User: The target is a bacterial nucleotidyltransferase domain protein, and the binder is a nanobody, each numbered sequentially along its chain.

Target: MIFINTYMRLKSNKEISRLIKQHITLFENFNYVYLFGSLLDVNKVPNDIDILLIYSERSDNIIHDLNFICSILEKECGLPVDFTVLSIEEERETNFLTRISSSYLKLK

Starting nanobody: QLQLQESGPGLVKPSETLSLTCTVSGGSDFDGYLQWGWIRQPPGKGLEWIGHINFRLRTKYNPSLENRVTISVDTSKNQFSLKLSSVTAADTAVYYCARVLNKDGIVGHRGQGTLVTVSS

Folding the sequences together gives this model.
């Protein structure tokens, strides 16, 4: 049995980061964008792309934007995309960045 | 301020379905689907994750419960719900609804909790 669909499109974490940055204008309504999770661990084969999105003012189009970004990135990267979406206030209250502390990459 | 309020019957008979609703209010508008979930605490025990639902309406459930649990969202009412079928006394717990931050079920805000007792 051959695992063709997902693994033929797998790219290194640097390639995935560059692909996301090529589409950074799709994230215009988010103030900060971070990549985190297993993709950044050189000892793991990633099973998804974890993206943290932080906004100061929530866009009326947020669900549409998230769906659109997911469709583009999943097609180009060959992995499912999982968003964590927080307001600035929610991030401060939860300390989410601290809780993922060991590895993240700021993209915006 | 984001606020979550559980509602539903506090007493459920064995073999029936436990049904709870969470109403989300305050803060920014409820845009339906970021990520919302349910946790519970049986008497004298720790917190147990039940499951959550994301903005694409995809669910992830605790494997020990997945055959009996359904989480759904009603954006028109700013509500999401829990249905747990075929309950037994082991399902007696305080149930909390919660804002879930990521796919791994990290909890942000949660409600005050509601006790559901399963008893004949």
């Amino acid at each position: 049995m051959i695992f063709i669909n997902t693994y033929m499109r797998l790219k290194s974490n640097k390639e995935i980061s560059r692909l996301i940055k090529q589409h950074i204008t799709l994230f215009e309504n988010f103030n900060y964008v971070y990549l985190f999770g297993s993709l950044l661990d050189v000892n793991k084969v990633p099973n998804d792309i974890d993206i943290l999105l932080i906004y100061s003012e929530r866009s009326d189009n947020i669900i549409h934007d998230l769906n659109f970004i997911c469709s583009i990135l999943e097609k180009e990267c060959g992995l499912p995309v999982d968003f964590t979406v927080l307001s600035i206030e929610e991030e401060r209250e939860t300390n989410f960045l601290t809780r993922i502390s060991s590895s993240y990459l700021k993209l915006k | 301020q984001l606020q979550l309020q559980e509602s539903g019957p506090g007493l459920v008979k064995p073999s029936e379905t436990l049904s709870l609703t969470c109403t989300v209010s305050g803060g920014s508008d409820f845009d339906g689907y970021l990520q919302w979930g349910w946790i519970r605490q049986p008497p004298g025990k720790g917190l147990e994750w039940i499951g959550h639902i994301n903005f694409r309406l995809r669910t992830k459930y605790n494997p020990s419960l997945e055959n009996r649990v359904t989480i759904s969202v009603d954006t028109s009412k700013n509500q999401f719900s829990l249905k747990l079928s075929s309950v037994t006394a082991a399902d007696t717990a305080v149930y909390y609804c919660a804002r879930v931050l990521n796919k791994d079920g990290i909890v942000g805000h949660r409600g005050q909790g509601t006790l559901v007792t399963v008893s004949s």

Model: Every structure and binding outcome here is predicted from a modelled interface, not measured.

User: What does glycine in place of the binder's Asp29 do?

Model: Asp29, in CDR1, has no steady contact with the target. The modelled interface is about the same, so the starting design remains the template, the best design so far. Glycine finds no partner either, and the contacts gained and lost elsewhere seem to balance.

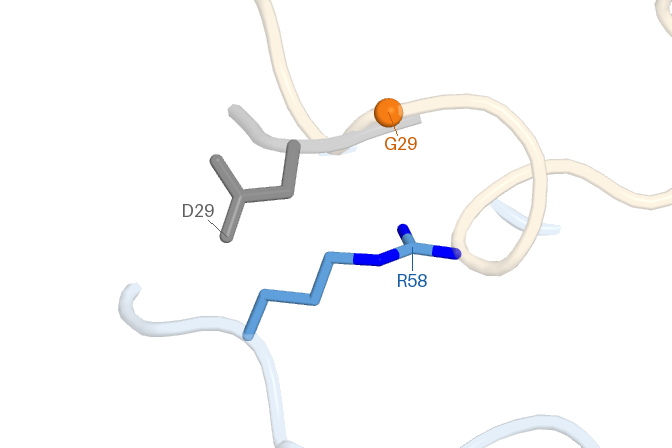
Glycine in place of Asp29 near target Arg58, with the old side chain gray, the new one orange and target residues blue. Each close-up shows one of several predicted models, with close polar atoms joined by dashes; some don't hold up in repeat predictions, and the text doesn't count them.

User: What about tyrosine in place of the binder's Arg99, with glutamine in place of Val107?

Model: Both are in CDR3. Binder Arg99 forms a salt bridge with target Glu90 and a hydrogen bond to the Val85 backbone, while Val107 grazes the target's own Arg99. The modelled interface deteriorates. No reliable pose emerges, so the loss of the charge pair is only a possible cause.

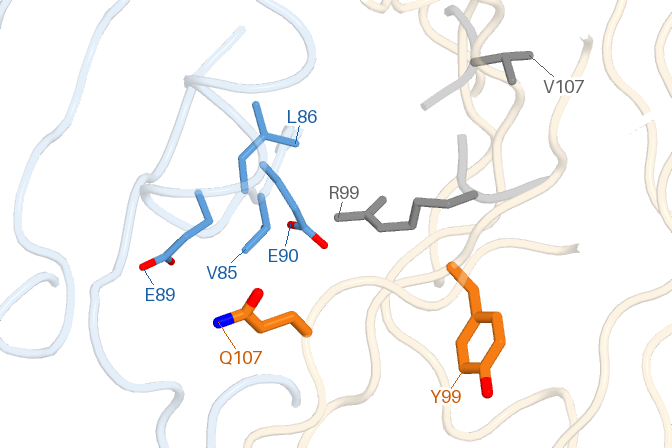
Tyrosine in place of binder Arg99 and glutamine in place of Val107, with target Val85, Leu86, Glu89 and Glu90.

User: And arginine in place of Gln35, with serine in place of Lys103?

Model: Gln35, in CDR1, hydrogen-bonds to the target's Phe83 backbone. Lys103, in CDR3, forms salt bridges with target Asp48 and Asp50 and rests against Asp82. The modelled interface improves, and this variant becomes the template. Arg35 keeps the backbone bond and adds a salt bridge to Asp82, which Ser103 also hydrogen-bonds. Converging on that carboxylate plausibly helps, though neither substitution can be credited alone.

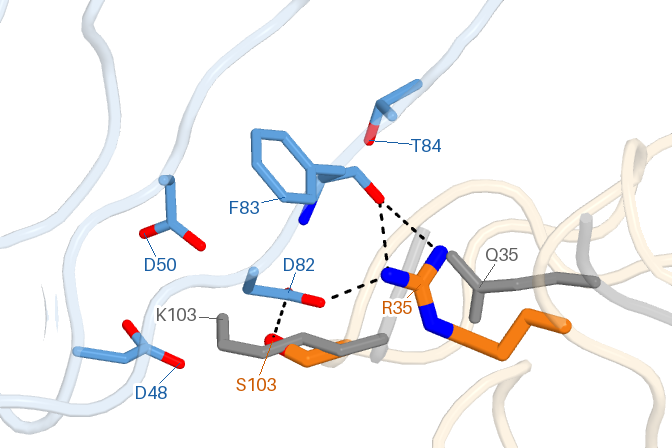
Arginine in place of Gln35 and serine in place of Lys103, with target Asp48, Asp50, Asp82 and Phe83.

User: How does tyrosine in place of Arg35 fare, with serine in place of Asn102?

Model: Arg35 holds target Asp82 and the Phe83 backbone, and Asn102, in CDR3, touches target Phe96. Here the modelled interface deteriorates. Tyr35 still bonds to Phe83, and Ser102 meets Thr84 and Phe96, but a neutral ring cannot replace the salt bridge, which may be the cost.

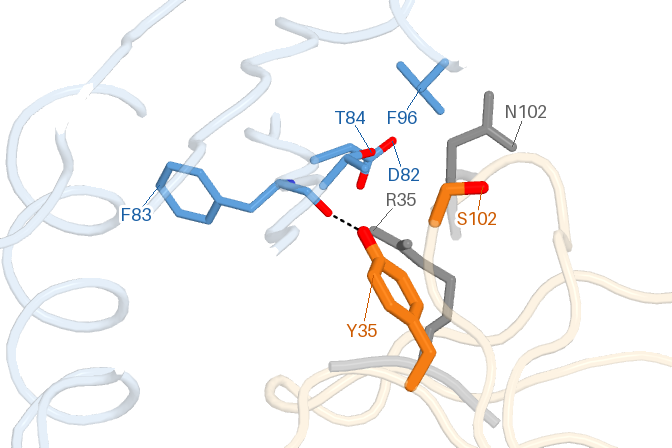
Tyrosine in place of Arg35 and serine in place of Asn102, with target Asp82, Phe83, Thr84 and Phe96.

User: What about alanine in place of the binder's Arg99?

Model: That arginine engages target Glu90 and the Val85 backbone. Without it, the modelled interface deteriorates. Alanine makes no lasting contact, which suggests that the arginine's reach and positive charge matter.

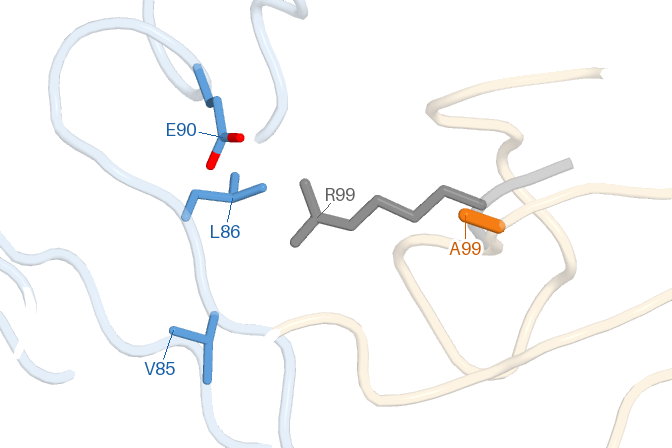
Alanine in place of binder Arg99, with target Val85, Leu86 and Glu90.

User: And tyrosine in place of both Asp31 and Arg35?

Model: In CDR1, Asp31 lies against target Ile63, while Arg35 engages Asp82 and Phe83. The modelled interface deteriorates sharply. Tyr31 still touches Ile63, but Tyr35 offers Asp82 only a hydrogen bond, and binder Leu101 loses its hold on target Thr84 and Thr94. The missing charge probably contributes, though Tyr31 may share the blame.

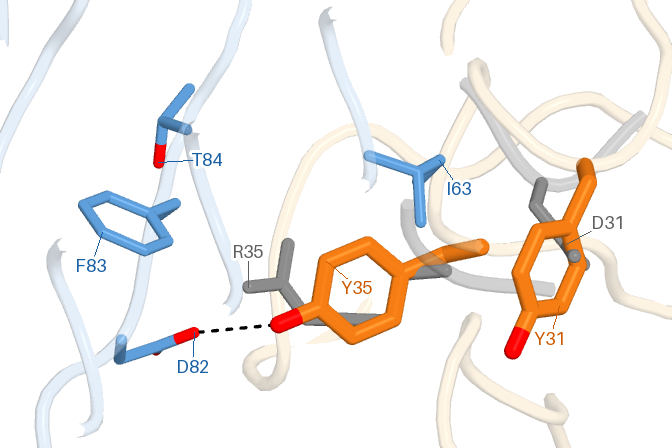
Tyrosine in place of Asp31 and Arg35, with target Ile63, Asp82, Phe83 and Thr84.

User: What happens with tyrosine in place of Arg56?

Model: Arg56, in CDR2, touches target Cys70 and forms a salt bridge with Glu74. The modelled interface holds level, and the template stays. Tyrosine has no steady partner, but the binder shifts, pairing its Asp31 with target Arg58 and its His109 with Glu93, which may compensate.

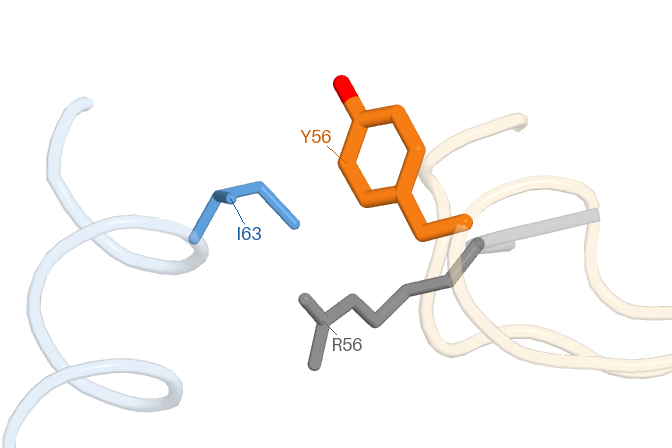
Tyrosine in place of Arg56, with the old binder laid onto the new pose and target Ile63 drawn.

User: And tryptophan in place of Gly32?

Model: The backbone of this CDR1 glycine hydrogen-bonds to target Arg58. The modelled interface is no better or worse, so the template is kept. Tryptophan bonds to target Tyr55 and lies against it, Arg58 and Ile62, yet these added contacts bring no clear gain.

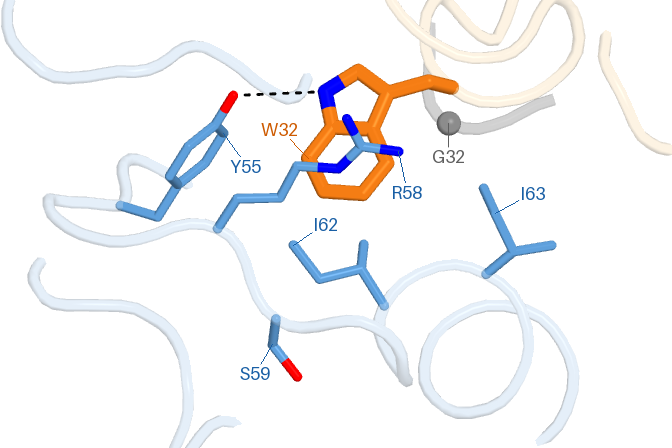
Tryptophan in place of Gly32, with target Tyr55, Arg58 and Ile62.

User: What about proline in place of Gly32, with glycine in place of Leu34?

Model: Gly32 bonds to target Arg58, and Leu34, also in CDR1, sits against Leu66, Phe83, Thr84 and Val85. The modelled interface improves, making this the new template. The pose shifts: Pro32 meets target Ile63, Gly34 has no steady contact, and binder Tyr33 settles against Leu66 and hydrogen-bonds to Asn67. Rigid proline and flexible glycine may together reshape the loop to present that tyrosine.

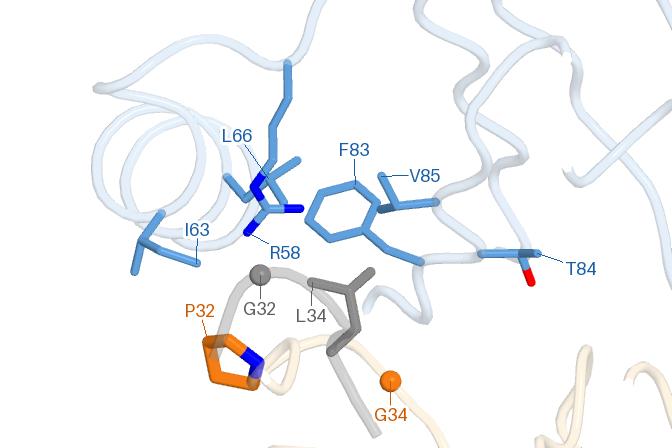
Proline in place of Gly32 and glycine in place of Leu34, with target Arg58, Ile63, Leu66 and Phe83.

User: What does glutamate in place of Asp31 do?

Model: Asp31 now only brushes target Arg58, Ile63 and Val85. With glutamate, the modelled interface deteriorates. The longer side chain brings its negative charge near target Glu90, and binder Tyr33 loses its bonds to Asn67. Repulsion may be unsettling the loop.

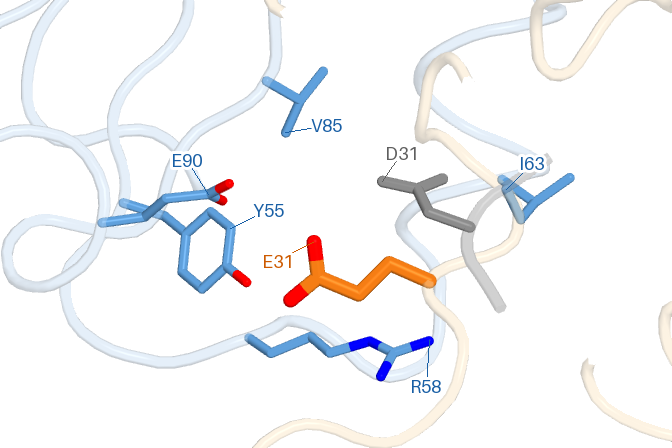
Glutamate in place of Asp31, with target Arg58, Ile63, Val85 and Glu90.

User: And histidine in place of Asn54?

Model: Asn54, in CDR2, has no consistent target contact. The modelled interface improves, and His54 joins the template. It only skims target Asp82, but binder Leu57 now rests on that residue, and binder Arg99 fits against Glu90. The benefit therefore looks indirect.

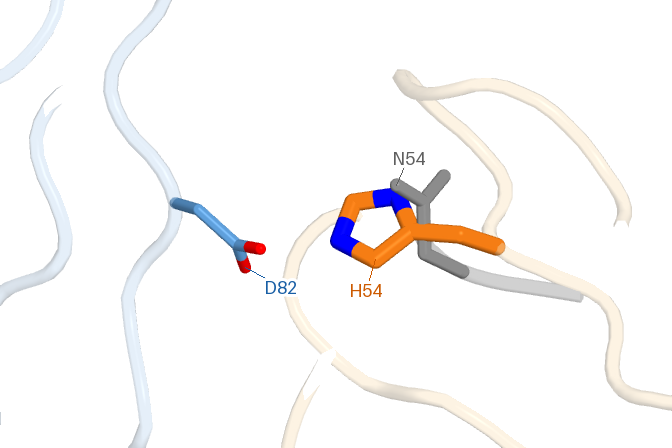
Histidine in place of Asn54, with target Asp82.

User: How about serine in place of Tyr33, with aspartate in place of Leu101?

Model: Tyr33 lies against target Leu66 and Phe83 and bonds to Asn67. Leu101, in CDR3, touches target Thr94 and Phe96, and its backbone bonds to Thr84. The modelled interface deteriorates severely, leaving no trustworthy pose. Removing an aromatic ring and putting a charge beside Phe96 could each spoil nonpolar packing.

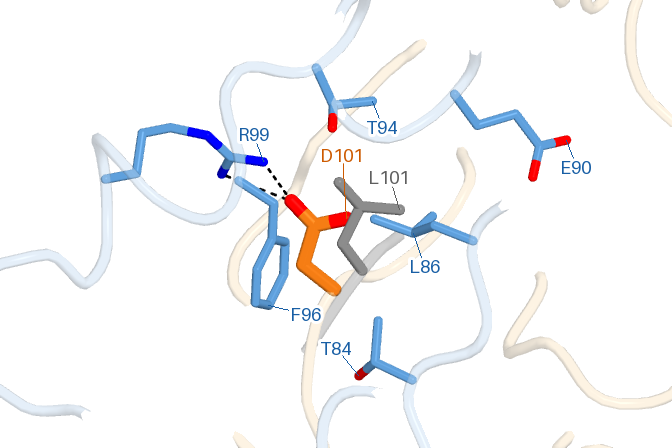
Aspartate in place of Leu101, with target Thr84, Leu86, Thr94 and Phe96.

User: And isoleucine in place of Val107?

Model: Val107 hydrogen-bonds through its backbone to the target's Arg99. The modelled interface is essentially unchanged, and the template keeps valine. Isoleucine makes the same bond, which presumably gains nothing from an extra carbon.

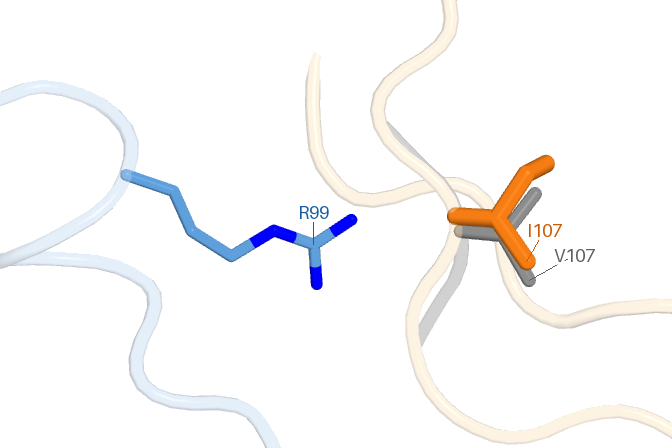
Isoleucine in place of Val107, with target Arg99.

User: What about methionine in place of Tyr33, with isoleucine in place of Asn102?

Model: Tyr33 engages target Leu66, Asn67 and Phe83, while Asn102 touches Phe36 and Phe96. A large deterioration of the modelled interface follows. In a shifted pose, Met33 reaches Ile63, Leu66 and Val85 but makes no bond to Asn67, and Ile102 keeps only Phe96. Nonpolar contact alone may not replace tyrosine, although the substitutions cannot be separated.

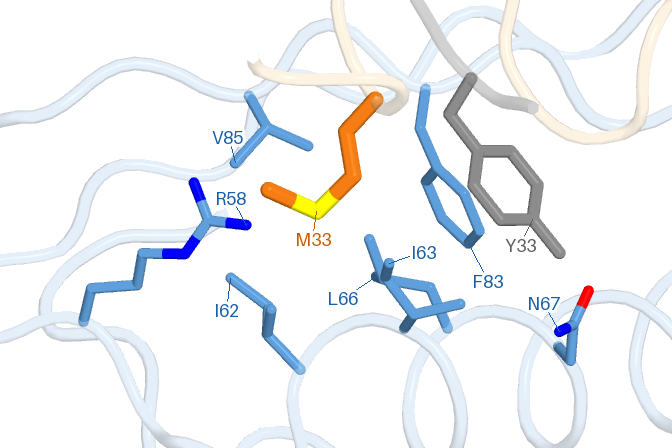
Methionine in place of Tyr33, with target Ile63, Leu66, Asn67, Phe83 and Val85.

User: What does methionine in place of Leu101 do?

Model: Leu101 rests on target Thr94 and Phe96, with a backbone bond to Thr84. The modelled interface deteriorates. Methionine keeps all of this and adds target Leu86, while binder Asn102 loses Phe96. The contacts give no clear explanation, but branched leucine may fit better than a flexible chain.

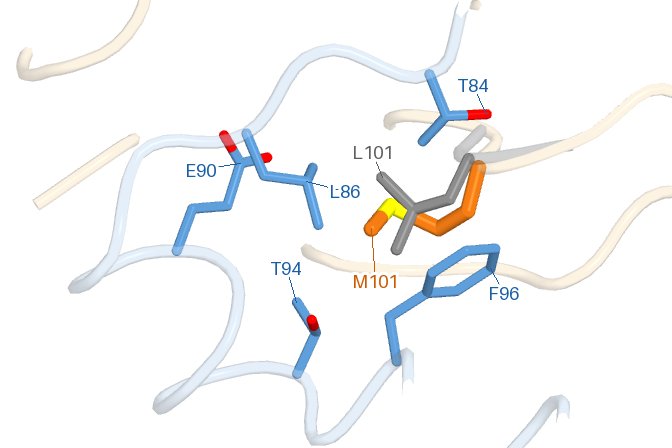
Methionine in place of Leu101, with target Thr84, Leu86, Thr94 and Phe96.

User: And glycine in place of Leu57?

Model: Leu57, in CDR2, leans on target Asp82. In this variant the modelled interface deteriorates. Glycine loses that contact, and binder His109 leaves Glu90, although Arg35 regains its bond to the target's Phe83 backbone. Leucine's bulk probably helps seat the binder around Asp82.

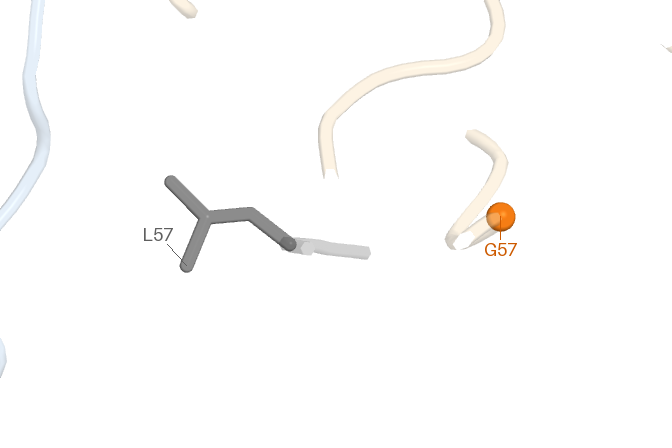
Glycine in place of Leu57, with the old binder laid onto the new pose and no target residue close enough to draw.

User: How does tryptophan in place of Leu101 fare, with arginine in place of His109?

Model: Leu101 contacts target Thr84, Thr94 and Phe96, while His109, also in CDR3, touches Glu90 and hydrogen-bonds to Glu93. The modelled interface deteriorates greatly. Trp101 adds contact with Leu86 and Glu90, and Arg109 forms a salt bridge with Glu93, but the pose moves and binder Tyr33 loses Asn67 and Phe83. The larger side chains may push the binder out of position.

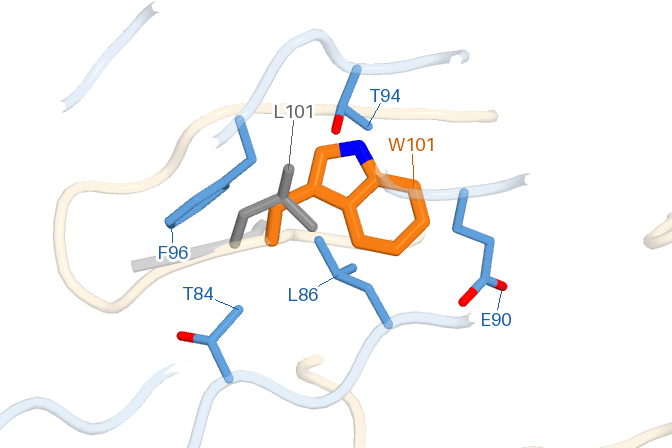
Tryptophan in place of Leu101, with target Thr84, Leu86, Glu90, Thr94 and Phe96.

User: What about glutamine in place of Arg35, with lysine in place of Ser103?

Model: Arg35 pairs with target Asp82, which Ser103 now only grazes. With these starting residues restored, the modelled interface deteriorates. Lys103 regains its salt bridges to target Asp48 and Asp50, but Gln35 hardly reaches Phe83, and binder Leu57 leaves Asp82. A charge pair at Asp82 appears to be worth more than those lysine offers.

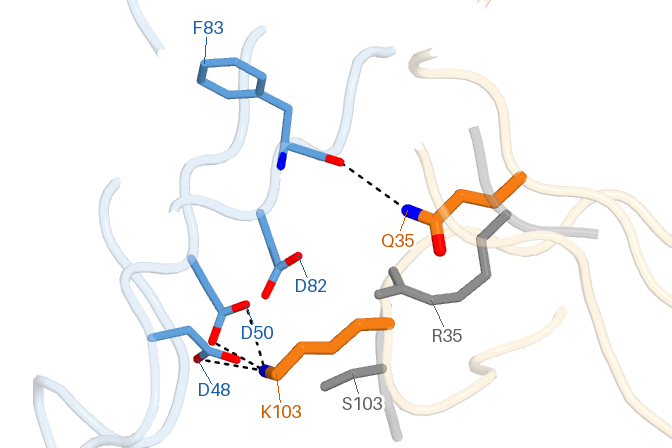
Glutamine in place of Arg35 and lysine in place of Ser103, with target Asp48, Asp50, Asp82 and Phe83.

User: Which design is best overall?

Model: It is the template carrying Pro32, Gly34, Arg35, His54 and Ser103. Its modelled interface is confidently predicted and greatly improved over the start.

Final nanobody: QLQLQESGPGLVKPSETLSLTCTVSGGSDFDPYGRWGWIRQPPGKGLEWIGHIHFRLRTKYNPSLENRVTISVDTSKNQFSLKLSSVTAADTAVYYCARVLNSDGIVGHRGQGTLVTVSS

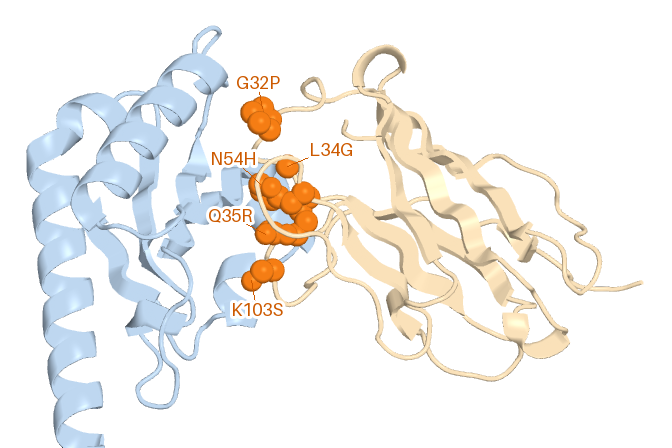
The final complex, with the target pale blue, the binder pale orange and side chains that differ from the start as orange spheres.

User: What does this target want from a binder?

Model: The predictions favor arginines at binder positions 35 and 99, paired with target Asp82 and Glu90. Around Asp82 they favor leucine at 57, histidine at 54 and, together with Arg35, a small serine at 103. They also favor Tyr33 packing against target Leu66 and Phe83 and bonding to Asn67, flanked by Pro32 and Gly34, and a leucine at 101 against target Thr94 and Phe96.

Binder positions 29, 56 and 107 tolerate the single substitutions tried. The predictions argue against removing the charge at 35 or 99, lengthening the acid at 31, stripping the side chain from 57, or replacing Leu101. Replacing Tyr33 also looks risky, though that evidence comes only from paired substitutions.